Target, a PemK-like plasmid maintenance toxin from Pseudomonadota: MLPTEPKVGWVFRYSYLWHWQHLEGREEGDKDRPALVLAIVETTEDGTPAVRVLPVTHTPPSDPGDAIEIPPATKRRLGLDDERSWIVLTESNRFVWPGPDVRPIDTETGYLGPLPPALFEEIKRRFVELARGQRHRATARSE

Starting minibinder, 65 residues: MKKYTIDELADILIEAKESGDEKKFQEAYDLLFAEFLADPNSEEVLKASEKLAERLGPGYFKIIQ

The target site combines nonpolar strand residues (Leu38 to Val41) with a helix bearing Phe127 and Val128, bordered by Arg52, Arg94 and Arg132. The binder lays its second helix across this surface, while its terminal loop follows target Ile40 and Glu42. All structures and outcomes here come from computation, not measurement.

## Design 1

Problem: Binder Asp30 forms a salt bridge with target Arg52; Ala48, in the binder's third helix, has no lasting contact. Does D30E with A48G enhance predicted binding?

Solution: Yes, and this becomes the current lead. Glu30 keeps the bridge, binder Ala34 settles against target Ala131, and binder Gln26 loses its hydrogen bond to target Arg94. The longer acid may let the helix sit differently, but neither mutation is tested alone.

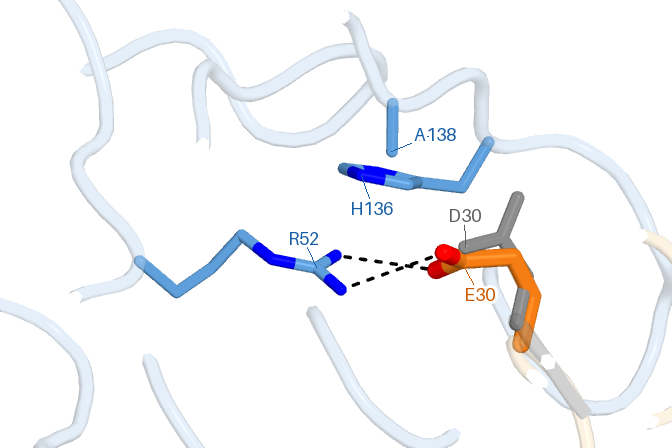
D30E, with the old side chain gray, the new one orange, and target Arg52, His136 and Ala138 blue. Each close-up shows one of several predicted models, with close polar atoms joined by dashes; only those that persist from model to model count as bonds in the text.

## Design 2

Problem: Binder Tyr29 rests against target Arg94, and binder Leu37 against target Leu38, Lys124, Phe127 and Val128. Is Y29F with L37Q predicted to bind better, worse or the same?

Solution: Far worse than the current lead. Phe29 meets target Thr43 instead, and Gln37 retains only Phe127 and Val128. A polar amide probably suits this greasy patch poorly, though losing the tyrosine hydroxyl may also matter.

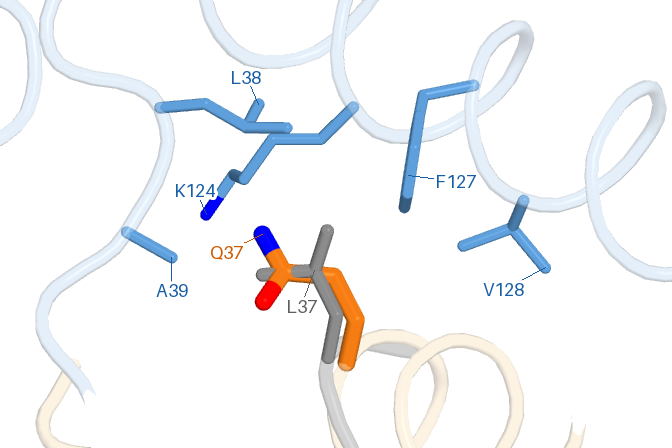
L37Q beside target Leu38, Lys124, Phe127 and Val128.

## Design 3

Problem: In the binder's loops, Lys3 has no stable contact and Phe61 grazes target Val41. Could K3N with F61M boost binding?

Solution: Yes, predicted binding improves, and both mutations join the current lead. Asn3 stays unengaged, while Met61 makes a backbone hydrogen bond with target Glu42 and binder Gly59 loses one with target Thr43. Flexible methionine may help the loop align with the strand, although its contribution is not isolated.

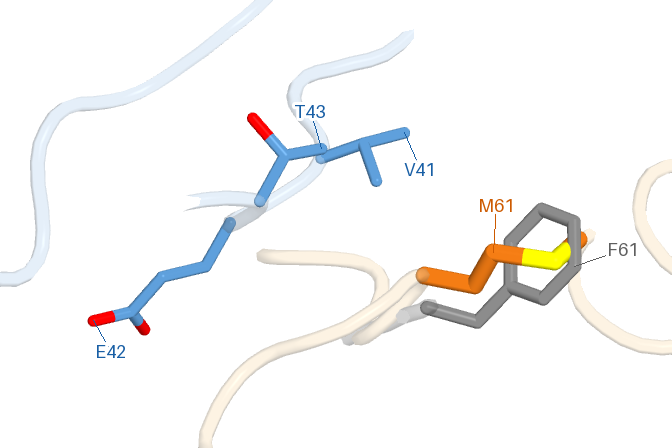
F61M beside target Val41, Glu42 and Thr43.

## Design 4

Problem: Ala38, in the binder's second helix, lies against target Val128. What does A38V do to affinity?

Solution: It lowers predicted affinity sharply. The binder shifts, with Val38 now touching target Val41 and making a backbone hydrogen bond to target Arg52. Binder Met61 and Lys62 lose their bonds to target Glu42. The branched side chain probably cannot fit where alanine sits.

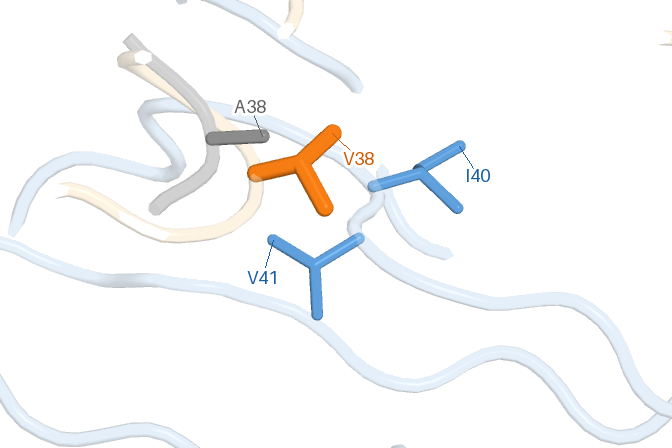
A38V near target Ile40 and Val41, with the old binder overlaid on the new pose.

## Design 5

Problem: Binder Glu30 pairs with target Arg52, and binder Lys62 bonds backbone to backbone with target Glu42. Pick the word for binding after E30R with K62Y: stronger or weaker?

Solution: Weaker, by a large predicted margin. Arg30 moves to target Ala131 and Gln134, while Tyr62 loses the backbone bond and only brushes target Ile40. Charge reversal beside Arg52 and a loosened loop could each contribute.

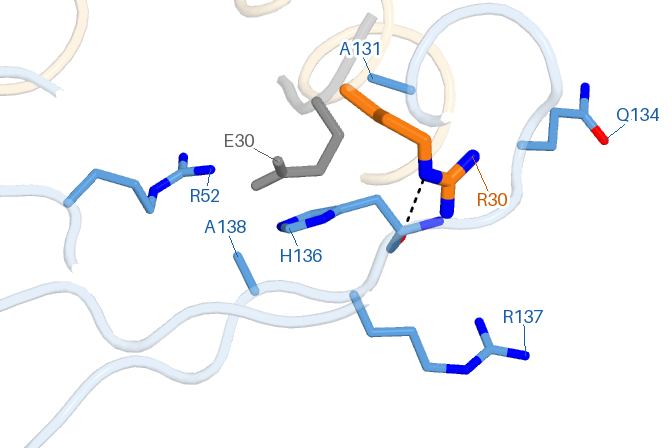
E30R among target Arg52, Ala131, Gln134 and Ala138.

## Design 6

Problem: Binder Met61 and Lys62 both hydrogen-bond to the backbone of target Glu42. Does M61Q with K62R enhance binding?

Solution: No, it greatly reduces predicted binding. Both bonds vanish: Gln61 has no lasting contact, and Arg62 merely skims target Val41 and Glu42. Binder Ile64 also stops packing against target Ile40. Side chains apparently influence whether this backbone can pair with the strand.

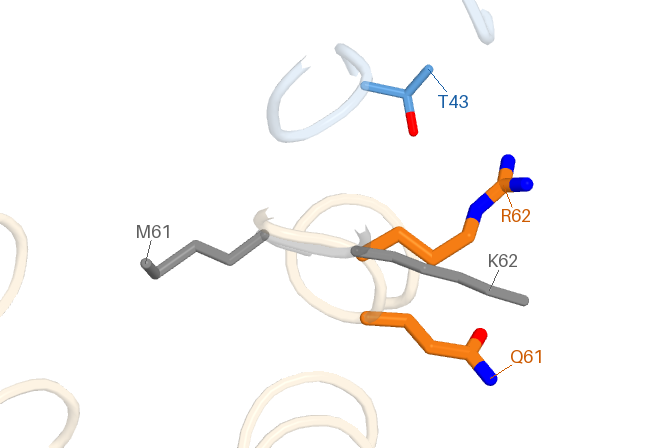
M61Q and K62R near target Thr43, with the old binder overlaid on the new pose.

## Design 7

Problem: Binder Phe33 nestles among target Ala39, Val41, Arg52 and Phe127; one turn away, binder Leu37 covers the patch around target Val128. Is F33N with L37M better, worse or the same for binding?

Solution: Far worse in the prediction, which cannot place the binder reliably, so there are no new contacts to interpret. Replacing a large ring with a small amide plausibly removes a hydrophobic anchor, but Met37 may share the blame.

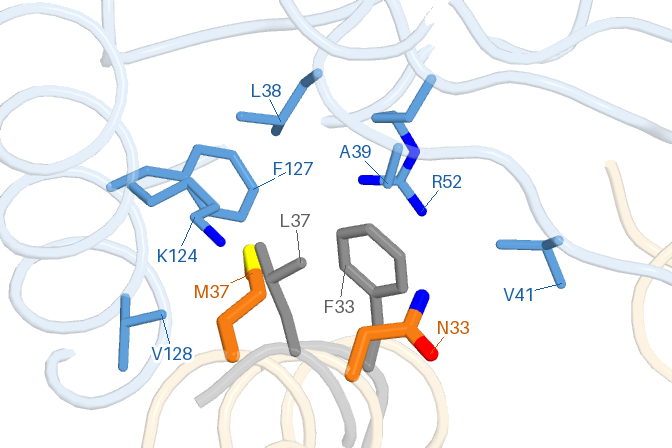
F33N and L37M overlaid on the earlier pose, near target Ala39, Val41, Phe127 and Val128.

## Design 8

Problem: Glu35, in the binder's second helix, forms a salt bridge with target Arg132. Could E35R boost binding?

Solution: No, binding is expected to fall. Arg35 still touches Arg132, but two positive charges now sit close together, probably turning attraction into repulsion.

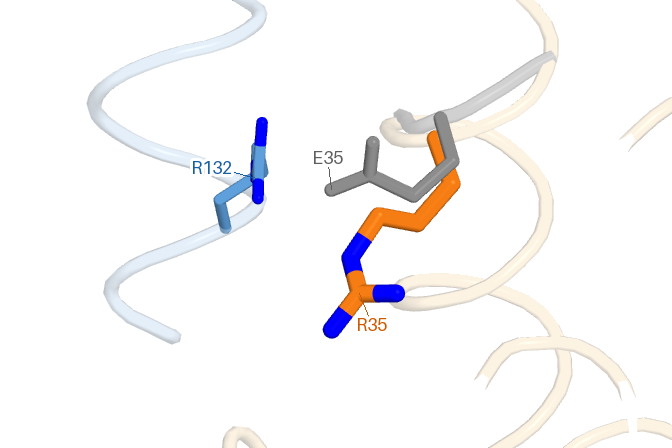
E35R beside target Arg132.

## Design 9

Problem: In the current lead, Tyr29 only brushes target Arg52 and Arg94. Say what Y29K does to affinity.

Solution: It lowers computed affinity greatly. Lys29 brings positive charge near Arg94, and binder Met61 loses its backbone bond to target Glu42. Repulsion is a likely cause, suggesting that even a lightly contacting position can be restrictive.

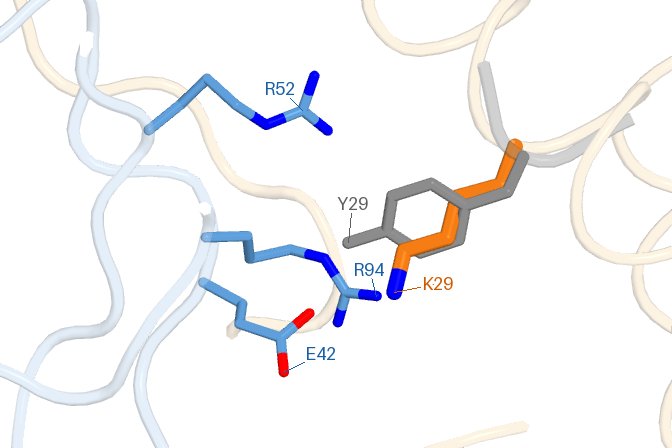
Y29K near target Glu42, Arg52 and Arg94.

## Design 10

Problem: Binder Tyr29 grazes target Arg52 and Arg94, while binder Phe33 contacts target Ala39, Val41, Arg52 and Phe127. Is binding stronger or weaker with Y29W and F33M?

Solution: Much weaker, as modelled. Trp29 leans on Val41, Met33 keeps only Val41 and Phe127, and binder Met61 loses its backbone bond. Methionine may fill the site less completely than a flat ring, and bulky tryptophan may add strain.

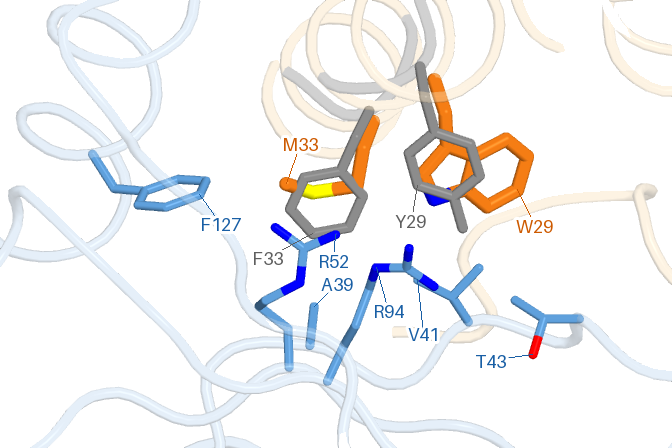
Y29W and F33M among target Ala39, Val41, Arg52, Arg94 and Phe127.

## Design 11

Problem: Ile64, in the binder's terminal loop, lies against target Ile40 and Glu42 and bonds to the Ile40 backbone. Does I64Y enhance binding?

Solution: No, predicted binding is essentially unaltered, so Ile64 stays. Tyr64 keeps those contacts and adds a hydrogen bond to Glu42, and binder Gln26 regains its bond to target Arg94. Such bonds may gain little when water competes for the same groups.

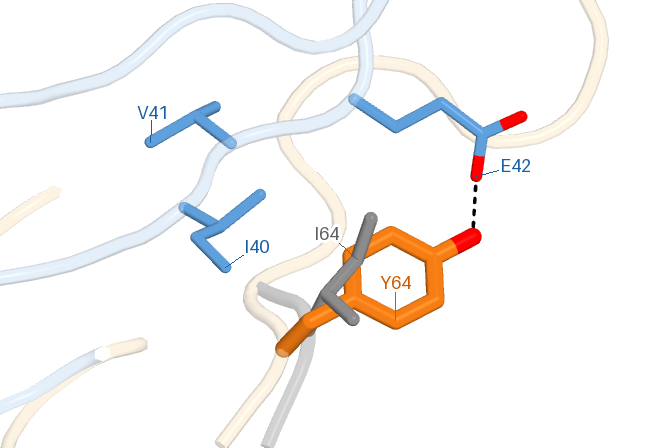
I64Y beside target Ile40, Val41 and Glu42.

## Design 12

Problem: Leu56, in the binder's third helix, makes no persistent target contact. Is L56F better, worse or the same for binding?

Solution: Better, by prediction, and it joins the current lead. Phe56 only grazes target Thr44 and Glu45, so the contacts do not really explain the gain. The ring might help support the neighboring loop.

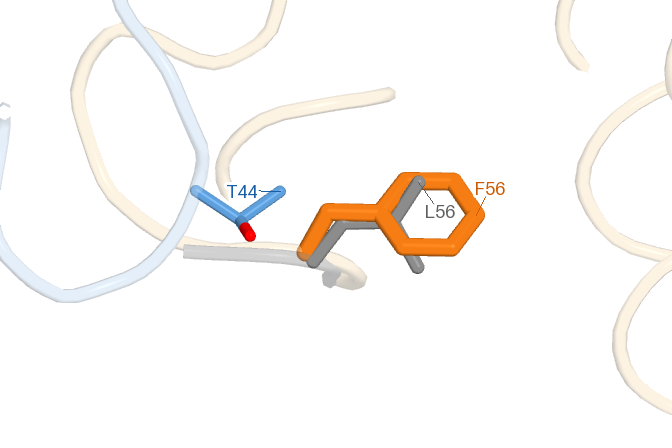
L56F near target Thr44.

## Design 13

Problem: Binder Lys2 skims target Arg132 and Gln134; binder Glu30 bridges to target Arg52 and touches target Ala138. Could K2Q with E30K boost binding?

Solution: No, predicted binding drops steeply, and no dependable bound arrangement emerges. As with E30R, a positive charge facing Arg52 is the natural suspect, though both designs carry a second mutation.

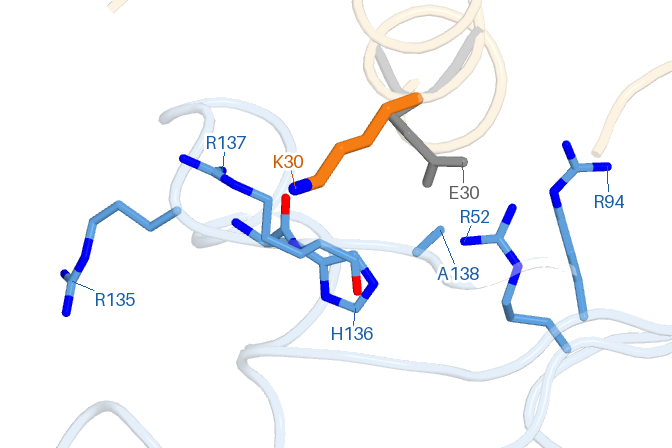
E30K overlaid on the earlier pose, near target Arg52, Arg94 and Ala138.

## Design 14

Problem: Tyr60, in the binder's terminal loop, rests on target Thr44. What does Y60R do to affinity?

Solution: It lowers predicted affinity. Arg60 makes only glancing contact with target Val41, Glu42 and Thr43, and binder Met61 loses its backbone bond. The aromatic ring probably helps hold the loop in position.

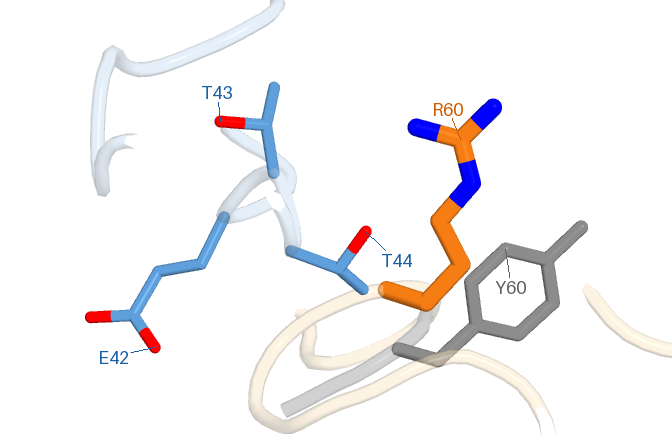
Y60R beside target Glu42, Thr43 and Thr44.

## Design 15

Problem: Binder Tyr29 now lightly touches target Val41, Arg52 and Arg94, and binder Phe33 still sits among target Ala39, Val41, Arg52 and Phe127. Choose for Y29R with F33S: stronger or weaker binding?

Solution: Far weaker in the prediction, with no trustworthy placement of the binder. Serine likely leaves the hydrophobic site unfilled, while arginine brings like charge toward the target's arginines; the effects cannot be separated.

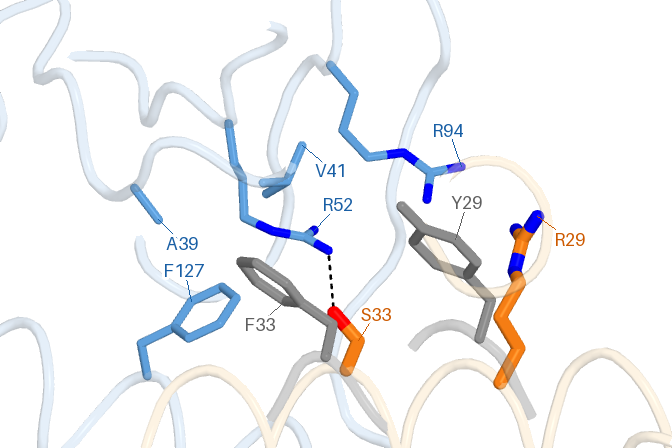
Y29R and F33S overlaid on the earlier pose, near target Val41, Arg52, Arg94 and Phe127.

## Design 16

Problem: Binder Phe33 touches target Ala39, Val41, Arg52 and Phe127. Does F33Y, which adds a hydroxyl, enhance binding?

Solution: No, it reduces predicted binding. Tyr33 loses Phe127, binder Ala34 leaves target Ala131, and binder Met61 loses its backbone bond. New hydrogen bonds from binder Gln26 and Tyr29 to target Arg94 do not compensate. The hydroxyl probably fits poorly in this nonpolar space.

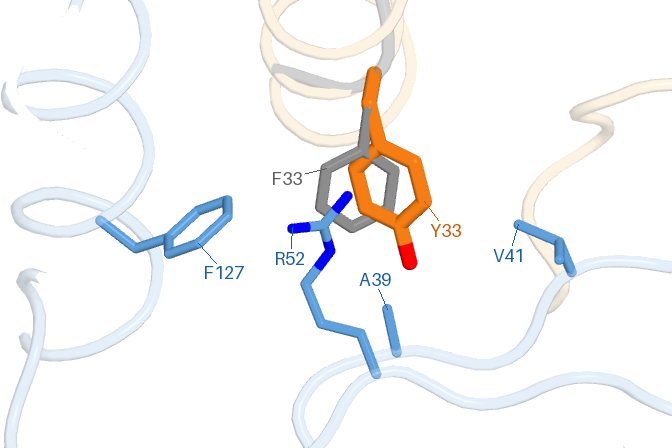
F33Y among target Ala39, Val41, Arg52 and Phe127.

## What the target wants

The best design carries K3N, D30E, A48G, L56F and F61M, and is predicted to bind far better than the start, with a confidently modelled interface: MKNYTIDELADILIEAKESGDEKKFQEAYELLFAEFLADPNSEEVLKGSEKLAERFGPGYMKIIQ

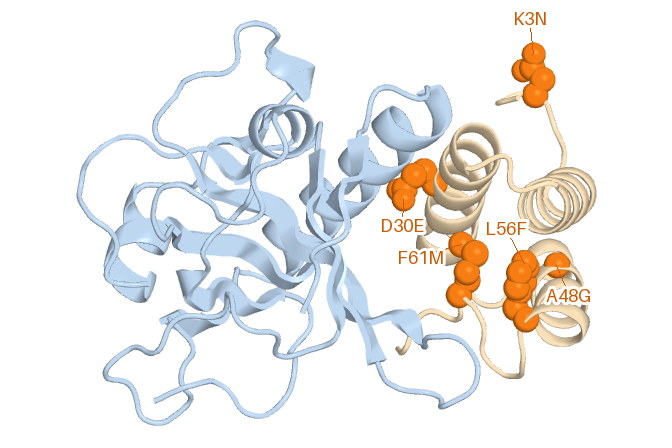
The final complex, with the target pale blue, the binder pale orange and the mutated side chains as orange spheres.

The predictions favor a hydrophobic center on the binder's second helix: Phe33 against target Ala39, Val41 and Phe127, Leu37 against target Leu38, Phe127 and Val128, and small alanines at 34 and 38 against the target helix. Acids flank it, with binder Glu30 meeting target Arg52 and binder Glu35 meeting target Arg132.

They also favor a terminal loop whose backbone pairs with target Ile40 and Glu42, as it does with binder Tyr60, Met61, Lys62 and either isoleucine or tyrosine at 64. Phenylalanine is preferred to leucine at binder position 56. In the binder, the predictions argue against positive charge at 29, 35 or 60, valine's extra bulk at 38 and a hydroxyl on the ring at 33. Paired mutations also warn against positive charge at 30 and polar replacements at 33, 37 or 61.